The starting design was a 74-residue helical minibinder directed against a bacterial LTD domain-containing protein.

Target sequence: MKFKRLPALVGLSFALFGFKGQASLLINEVDYDQPGSDTAEFIELFNAGNTSLDLFGYSLSLINGNSGAIYRSFDLPDLQLQAGAYFVLCGDSANVINCDLNVSPASNLIQNGAPDALALFFGASQIDSLSYEGSVAGFTEGSGAGLVDSATVAYLGLSRWPNGADSDSNNADFAQACITPGMANTDRTSGCTDPVVVPPIGVPEPAAWLLLGAGLVLLRGPRGRCLHEADGLRTTVGHEPKRRL

Starting design: DDEEILRLFQPHLSPEDFAELRDVVDTSDSDEIFIAFLNLTAMLKAQGVLDPEALERIQQAILARKAQKRAEAQ

Co-folded model of the target and the binder:
């Protein structure tokens, strides 16, 4: 009886978290604390699978570790995320490169702990979770102890290492490292700099001029960042992702 | 739709808790209602109240709600 309990207990403990065992979409990086005001907060998701993923039906929820309750939830847009691609939610796309979905508020989006958590849902089914600065019942994989962002070092956050690592233990999978929103994680912890968007050089495209249709080079460059195009005026985004309405 | 989700939750709640949930559904915006459904699902699951079949029906109904709300917004 108890022999079955040892391995099965670990498996049963992951019943609430077990959705990630087959999940292709992971919480890969977060930056919830920065020097001064928290005006450049973001959460990076990663399609760790080998097929494209329809993001419709997914949402990212923020959990207060004291109450155990979700205090914010953001629907992901209806789009296909390619295998190995990233999706970045941010509070202020003027301050976070590669932001795909600008949500609200622009500052203090993510509570700093201690402890608090993030969870990725498909409908009401929990797919992945991360607690930081401790553990949050139902939202921790293994332990969140020792996972701390930085209020004093710019461009430092919490990210999976190696990129996309998923051993069902938050403090084994995540560590402090230089931020890489929308890009593969690193293990660098010093000399962190503002991530730089390198403008695309005019590469030869096939006869399709669809890059002109995207407007990237022509118009959106100055404020371009990540254009979040949560179509329409969705309150589920929590703010206006588009300037026009 | 919200009425279907309420019906799926009702057998698992006291009459007082169900009345509170209905009040949230009647008086809150769509995002607040969704957060309430997620928090309630998580609470009932943690209490061991939901068998796997009941949990799946609730989860599918909430997913269908997302599809409906997206279609209404277009």
């Amino acid at each position: 009886m108890k022999f079955k309990r040892l391995p099965a207990l670990v498996g049963l403990s992951f019943a609430l978290f077990g959705f990630k065992g087959q999940a292709s979409l992971l919480i890969n990086e977060v930056d919830y604390d920065q020097p001064g005001s928290d005006t450049a907060e973001f959460i990076e998701l990663f399609n760790a699978g080998n097929t494209s993923l329809d993001l419709f039906g997914y949402s990212l929820s923020l959990i207060n570790g004291n109450s155990g309750a979700i205090y914010r939830s953001f629907d992901l847009p209806d789009l296909q995320l390619q295998a190995g691609a990233y999706f970045v939610l941010c509070g202020d796309s003027a301050n976070v490169i590669n932001c795909d979905l600008n949500v609200s508020p622009a500052s203090n989006l993510i509570q700093n702990g201690a402890p608090d958590a993030l969870a990725l849902f498909f409908g009401a089914s929990q797919i992945d979770s991360l607690s930081y600065e401790g553990s949050v019942a139902g939202f921790t994989e293994g332990s969140g102890a020792g996972l701390v962002d930085s209020a004093t070092v710019a461009y430092l956050g919490l990210s999976r290492w190696p990129n996309g690592a998923d051993s069902d233990s938050n403090n084994a999978d995540f560590a402090q490292a230089c931020i890489t929103p929308g890009m593969a994680n690193t293990d660098r912890t010093s000399g962190c700099t503002d991530p730089v968007v390198v403008p695309p050089i005019g590469v030869p495209e096939p006869a399709a001029w669809l890059l002109l249709g995207a407007g990237l080079v022509l118009l959106r460059g100055p404020r371009g960042r990540c254009l979040h195009e949560a179509d329409g005026l969705r309150t589920t985004v929590g703010h206006e992702p588009k300037r026009r309405l | 739709d919200d009425e279907e989700i309420l019906r799926l939750f009702q057998p698992h709640l006291s009459p007082e808790d169900f009345a509170e949930l209905r009040d949230v559904v009647d008086t809150s915006d769509s995002d607040e209602i969704f957060i309430a459904f997620l928090n309630l699902t998580a609470m009932l699951k943690a209490q061991g109240v939901l068998d796997p079949e009941a949990l799946e029906r609730i989860q599918q109904a909430i997913l269908a709600r997302k599809a409906q709300k997206r279609a209404e917004a277009q």

All structures and binding outcomes described here were computed rather than measured.

The binder met the target through helices 3 and 4. On helix 3, Phe34, Ile35 and Leu38 covered a patch including target Ser59, Ile70, Ser73 and Phe121, and Asn39 hydrogen-bonded to the backbone of target Ile70. On helix 4, Gln59, Ile62 and Leu63 lay along the target turn from Phe122 to Ser125. Binder Ala67 and Arg70 rested on target Phe56, and binder Lys66 and Arg70 formed salt bridges with target Asp75 and Asp78, respectively. All mutations below were in the binder.

## Design 1

Val24 to Ile in helix 2 was combined with Leu44 to Val in helix 3; neither original residue touched the target consistently. Set against the start, the variant was predicted to be a stronger binder, and it became the current lead. The new residues also lacked steady contacts, but the pose shifted, separating binder Phe34 from target Ser73 and binder Ile35 from target Arg72. The contacts did not explain the gain, and neither mutation could be credited alone.

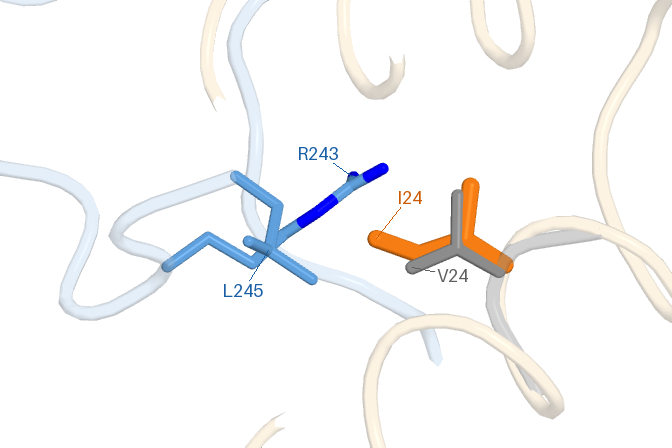
Val24 to Ile in superposed designs, with the old side chain gray, the new one orange, and target Arg243 and Leu245 blue. In every panel, a dashed line is a polar contact in that particular model; a bond that most other predictions lack is treated as absent in the text.

## Design 2

Asp23 to Glu in helix 2 was paired with Asp31 to Val in helix 3. Asp23 had no regular partner, while Asp31 lay near the like-charged target Asp75. In sum, the pair was a large predicted setback. No reliable pose emerged, leaving the cause unresolved; any relief of charge repulsion was apparently outweighed.

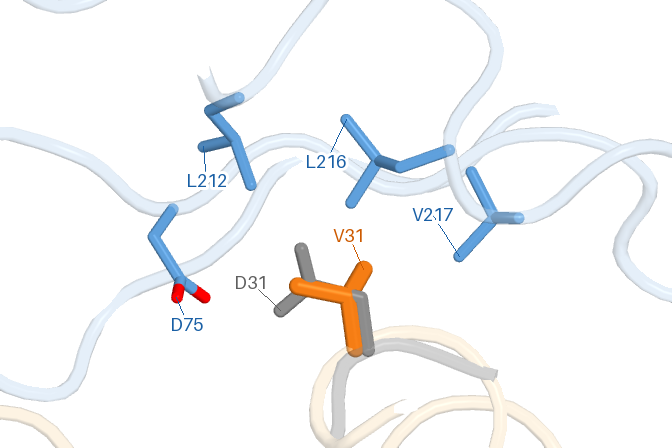
Asp31 to Val in superposed designs, with target Asp75, Leu212, Leu216 and Val217.

## Design 3

Ile35 to Leu and Leu63 to Ile were made together. Ile35 had touched target Ile70 and Ser73, and Leu63 target Phe122 and Gly123. The pair was classed as strongly reducing predicted affinity, and the binder could not be placed with confidence. Both swaps preserved size and hydrophobicity, suggesting that branching mattered at one or both sites.

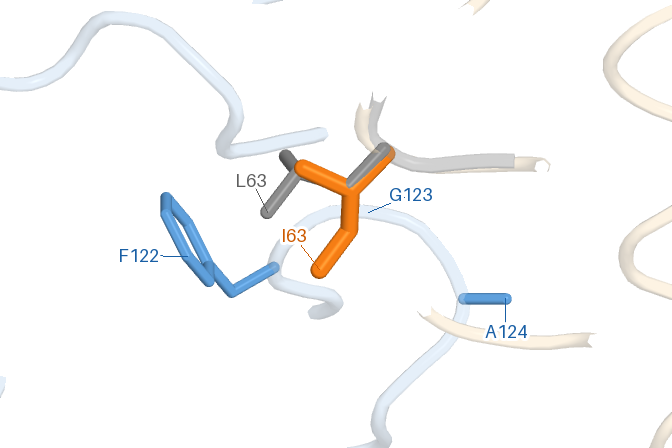
Leu63 to Ile in superposed designs, with target Phe122, Gly123 and Ala124.

## Design 4

Leu40 to Ala shortened a helix 3 residue with no persistent target contact. Compared with the current lead, the variant was predicted to bind far more strongly, and the mutation was carried forward. Ala40 had no steady partner either. Binder Ile35 regained target Arg72, while binder Arg70 lost its packing against target Asp78 but kept the salt bridge. These small changes did not account for so large a gain, which may have arisen within the binder.

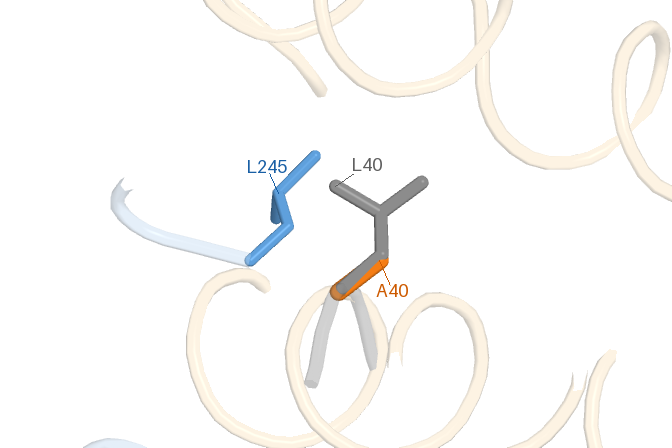
Leu40 to Ala, with target Leu245.

## Design 5

Phe34 to Leu removed the helix 3 ring that rested on target Ser59, a strand residue. The predicted result was a setback. Leu34 only grazed target Asp75, and the pose shifted. Despite some new contacts around the target turn, binder Leu38 lost target Phe121, and binder Gln59 and Ile62 lost target Ala124. The ring may have helped to seat helix 3.

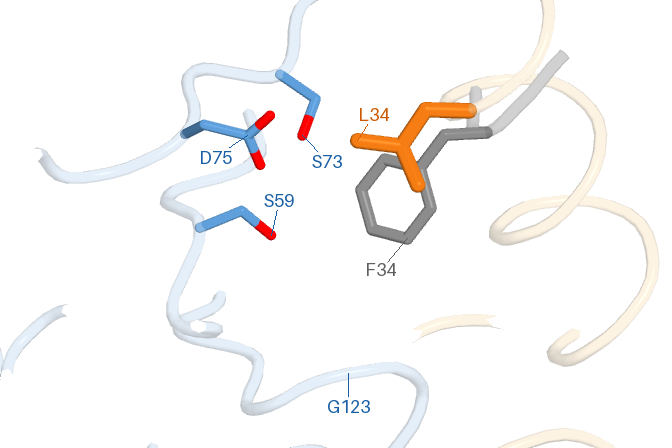
Phe34 to Leu, with target Ser59, Ser73, Asp75 and Gly123.

## Design 6

Lys66 to Asn replaced the helix 4 residue that lay against target Phe56 and Gly57 and paired with target Asp75. The mutation was computed to be strongly affinity-reducing, and no dependable pose was found. Shorter and uncharged, Asn probably could replace neither the salt bridge nor the packing.

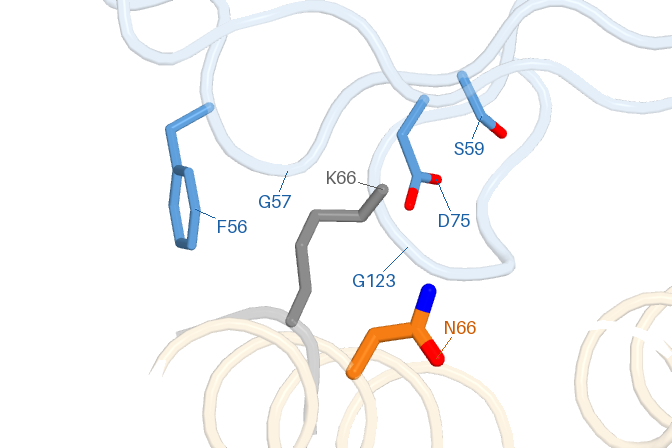
Lys66 to Asn, with target Phe56, Gly57, Ser59, Asp75 and Gly123.

## Design 7

Leu63 to Asn altered the helix 4 contact with target Phe122 and Gly123. The variant was modelled as a much weaker binder than the current lead, and its placement was uncertain. A polar amide presumably suited this nonpolar contact poorly, since burying it would cost hydrogen bonds to water.

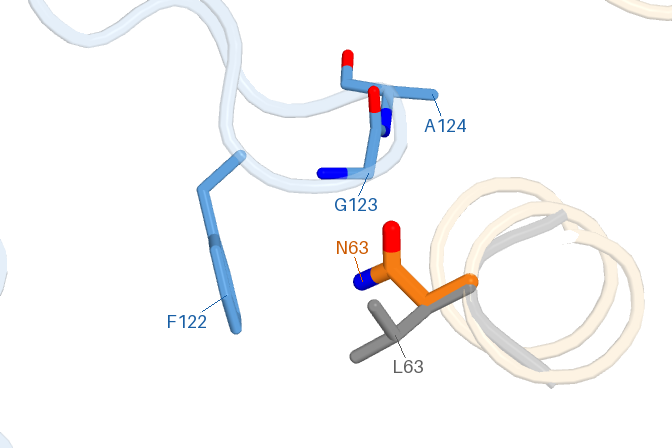
Leu63 to Asn in superposed designs, with target Phe122, Gly123 and Ala124.

## Design 8

Phe34 to His exchanged the ring on target Ser59 for a smaller, more polar one. Overall, the change was predicted to be neutral, and it was not retained. His34 brushed target Ser59, Ser73 and Asp75. Contacts around the turn changed as they had with Leu34, but binder Leu38 kept target Phe121. A flat ring thus seemed more important here than hydrophobicity.

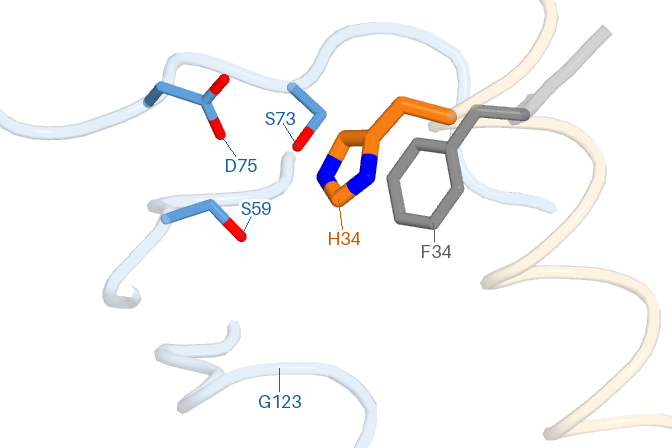
Phe34 to His, with target Ser59, Ser73, Asp75 and Gly123.

## Design 9

Leu38 to Ile changed the helix 3 residue spanning target Ile70, Phe121 and Ala124. The prediction marked it as sharply affinity-reducing, with no well-defined binding mode. Moving the branch closer to the backbone may have spoiled a close fit among these hydrophobic partners.

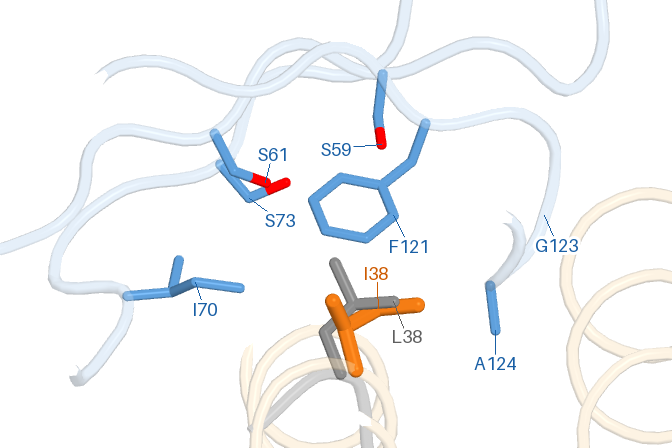
Leu38 to Ile in superposed designs, with target residues including Ile70, Phe121 and Ala124.

## Design 10

Glu16 to Asp shortened a helix 2 residue without a lasting target contact. The variant was predicted to bind about as well as the current lead, which stayed in place. Asp16 likewise had no steady partner, consistent with a conservative swap outside the main interface.

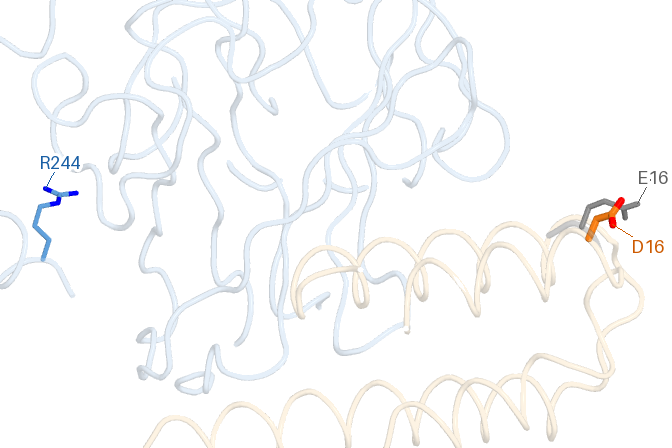
Glu16 to Asp, with target Arg244.

## Design 11

Arg70 to Ile replaced the helix 4 residue that touched target Phe56 and paired with target Asp78. This amounted to a large predicted setback. The new Ile still reached target Phe56 but formed no salt bridge; binder Phe34 also lost target Ser59, and binder Lys66 lost target Phe56. Nonpolar contact apparently could not substitute for the charge pair.

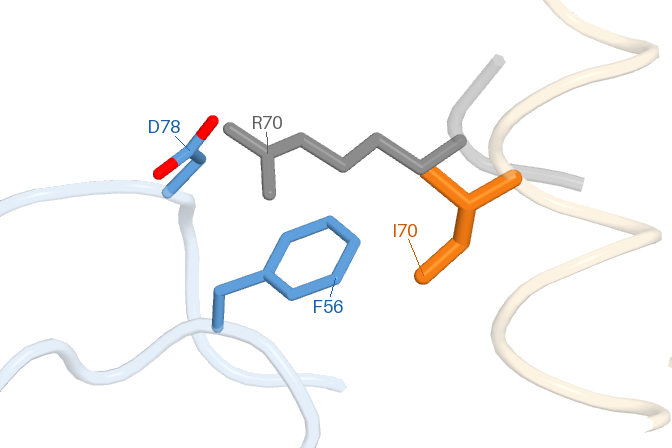
Arg70 to Ile, with target Phe56 and Asp78.

## Design 12

Lys66 to Ile placed a hydrophobic residue where Lys had engaged target Phe56, Gly57 and Asp75. It was classed as greatly lowering computed affinity. Ile66 kept the first two partners but not the salt bridge, and the pose shifted, adding contacts at the target turn. Since both Asn and Ile fared poorly here, the positive charge was probably important.

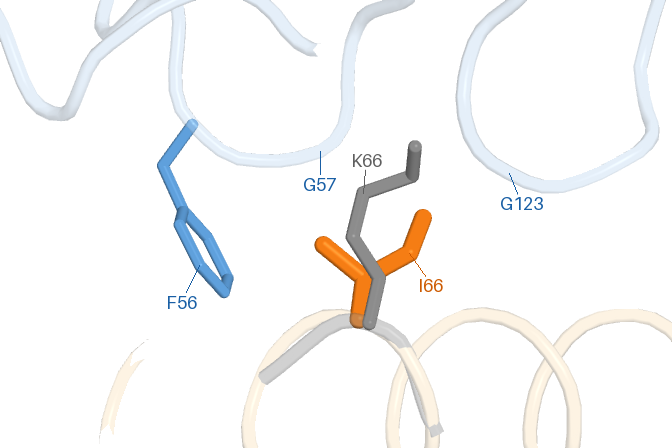
Lys66 to Ile in superposed designs, with target Phe56, Gly57 and Gly123.

## Design 13

Ala36 to Tyr enlarged a helix 3 residue that had no consistent target partner. Relative to the current lead, the variant was predicted to bind more weakly. Tyr36 gained no steady contact, so the interface offered no explanation.

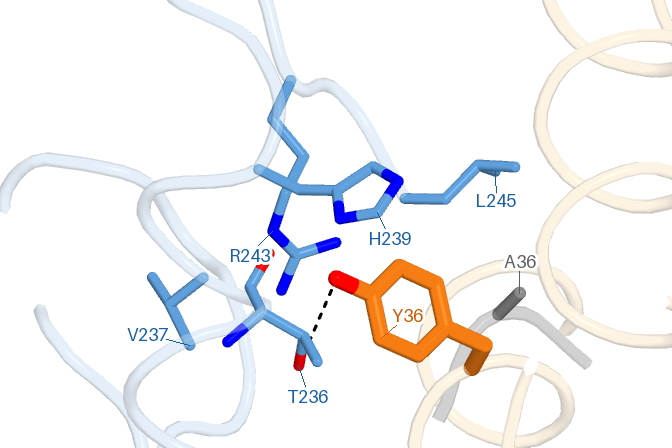
Ala36 to Tyr, with target Thr236, Val237, His239, Arg243 and Leu245.

## Design 14

Glu20 to Leu removed a helix 2 charge that made no stable target contact in the current lead. On balance, it was a predicted setback. Leu20 touched Lys242 and Leu245 in the target's C-terminal tail, and binder Ile24 also reached target Leu245. An acidic residue may have suited this basic tail better than added hydrophobic contact did.

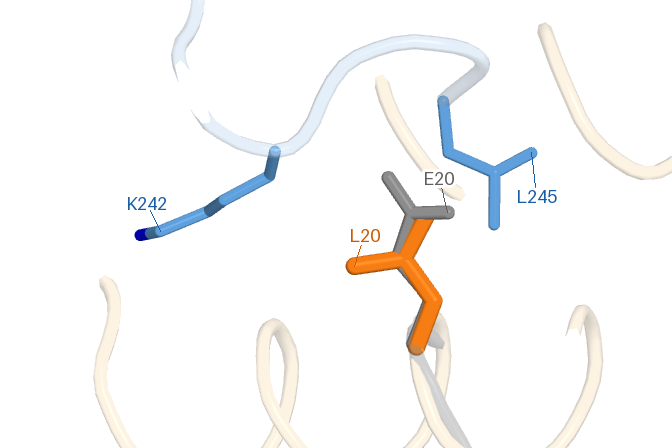
Glu20 to Leu in superposed designs, with target Lys242 and Leu245.

## Design 15

Ile35 to Asn was combined with Leu38 to Ile. Ile35 had covered target Ile70, Arg72 and Ser73, and Leu38 target Ile70, Phe121 and Ala124. The pair was predicted to be affinity-reducing. In a different pose, Asn35 hydrogen-bonded to target Ser125 and the backbone of target Ala124, while Ile38 met target Phe56, Gly57 and Phe122. The loss was smaller than with Leu38 to Ile alone, perhaps because Asn35 supported this alternative arrangement.

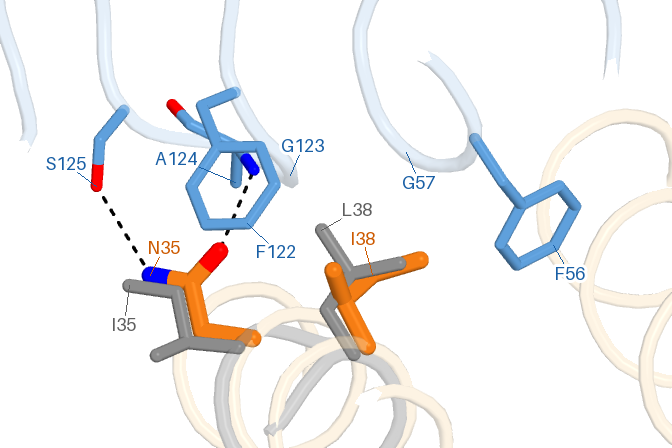
Ile35 to Asn and Leu38 to Ile in superposed designs, with target Phe56, Gly57 and Phe122 through Ser125.

## Design 16

Gln59 to Thr shortened the helix 4 residue lying against target Ala124 and Ser125. The predicted result was an improvement, and the variant became the current lead. Thr59 touched target Phe122 and hydrogen-bonded to target Ser125 and to the target backbone at Ala124 and Ser125. Binder Leu55, Ile62 and Leu63 gained target Ala124, Gly123 and Gly57, respectively, and binder Asp31 no longer lay near target Asp75. The short hydroxyl side chain probably let helix 4 settle closer to the turn.

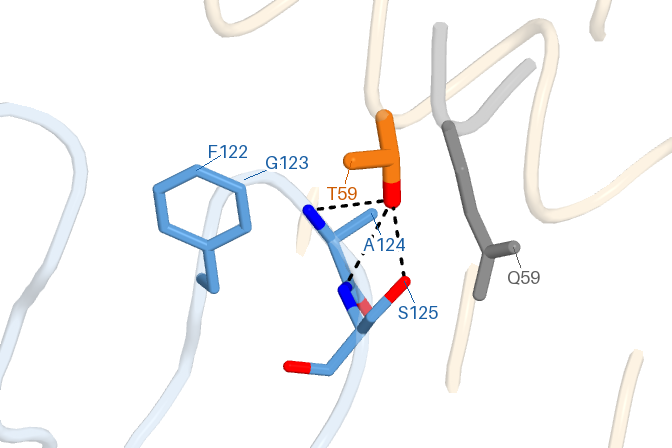
Gln59 to Thr, with target Phe122, Gly123, Ala124 and Ser125.

## Final design and target preferences

Design 16 ranked best overall and was predicted to bind far better than the start, with a confidently modelled interface. It carried Val24 to Ile, Leu40 to Ala, Leu44 to Val and Gln59 to Thr.

Final design: DDEEILRLFQPHLSPEDFAELRDIVDTSDSDEIFIAFLNATAMVKAQGVLDPEALERITQAILARKAQKRAEAQ

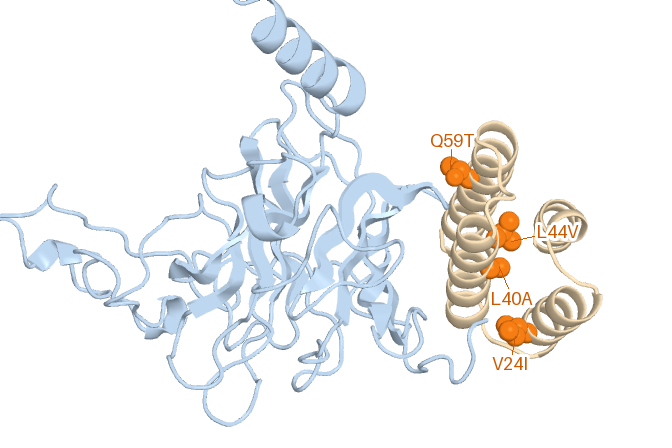
The final complex, with the target pale blue, the binder pale orange and side chains differing from the start as orange spheres.

The final model also engaged the target's tail: binder Glu20 formed a salt bridge with target Arg243, binder Glu32 hydrogen-bonded to target His239, and binder Met43 lay against target Arg244 and Leu245.

On binder helix 3, the predictions favored a flat ring at position 34 and Leu at 38, against target Ile70 and Phe121. Binder Ile35 and Asn39 adjoined this patch, although neither was varied alone. On helix 4, they favored Thr at 59 to hydrogen-bond with the target turn, Leu at 63 against target Phe122, and long, positively charged side chains at 66 and 70 facing target Asp75 and Asp78. Elsewhere in the binder, they preferred Ala at 36 and 40, Glu at 20, and Ile24 with Val44 as a pair. They disfavored losing either helix 4 salt bridge, placing Ile at 38 or a polar amide at 63, and using bulky residues at 36 or 40.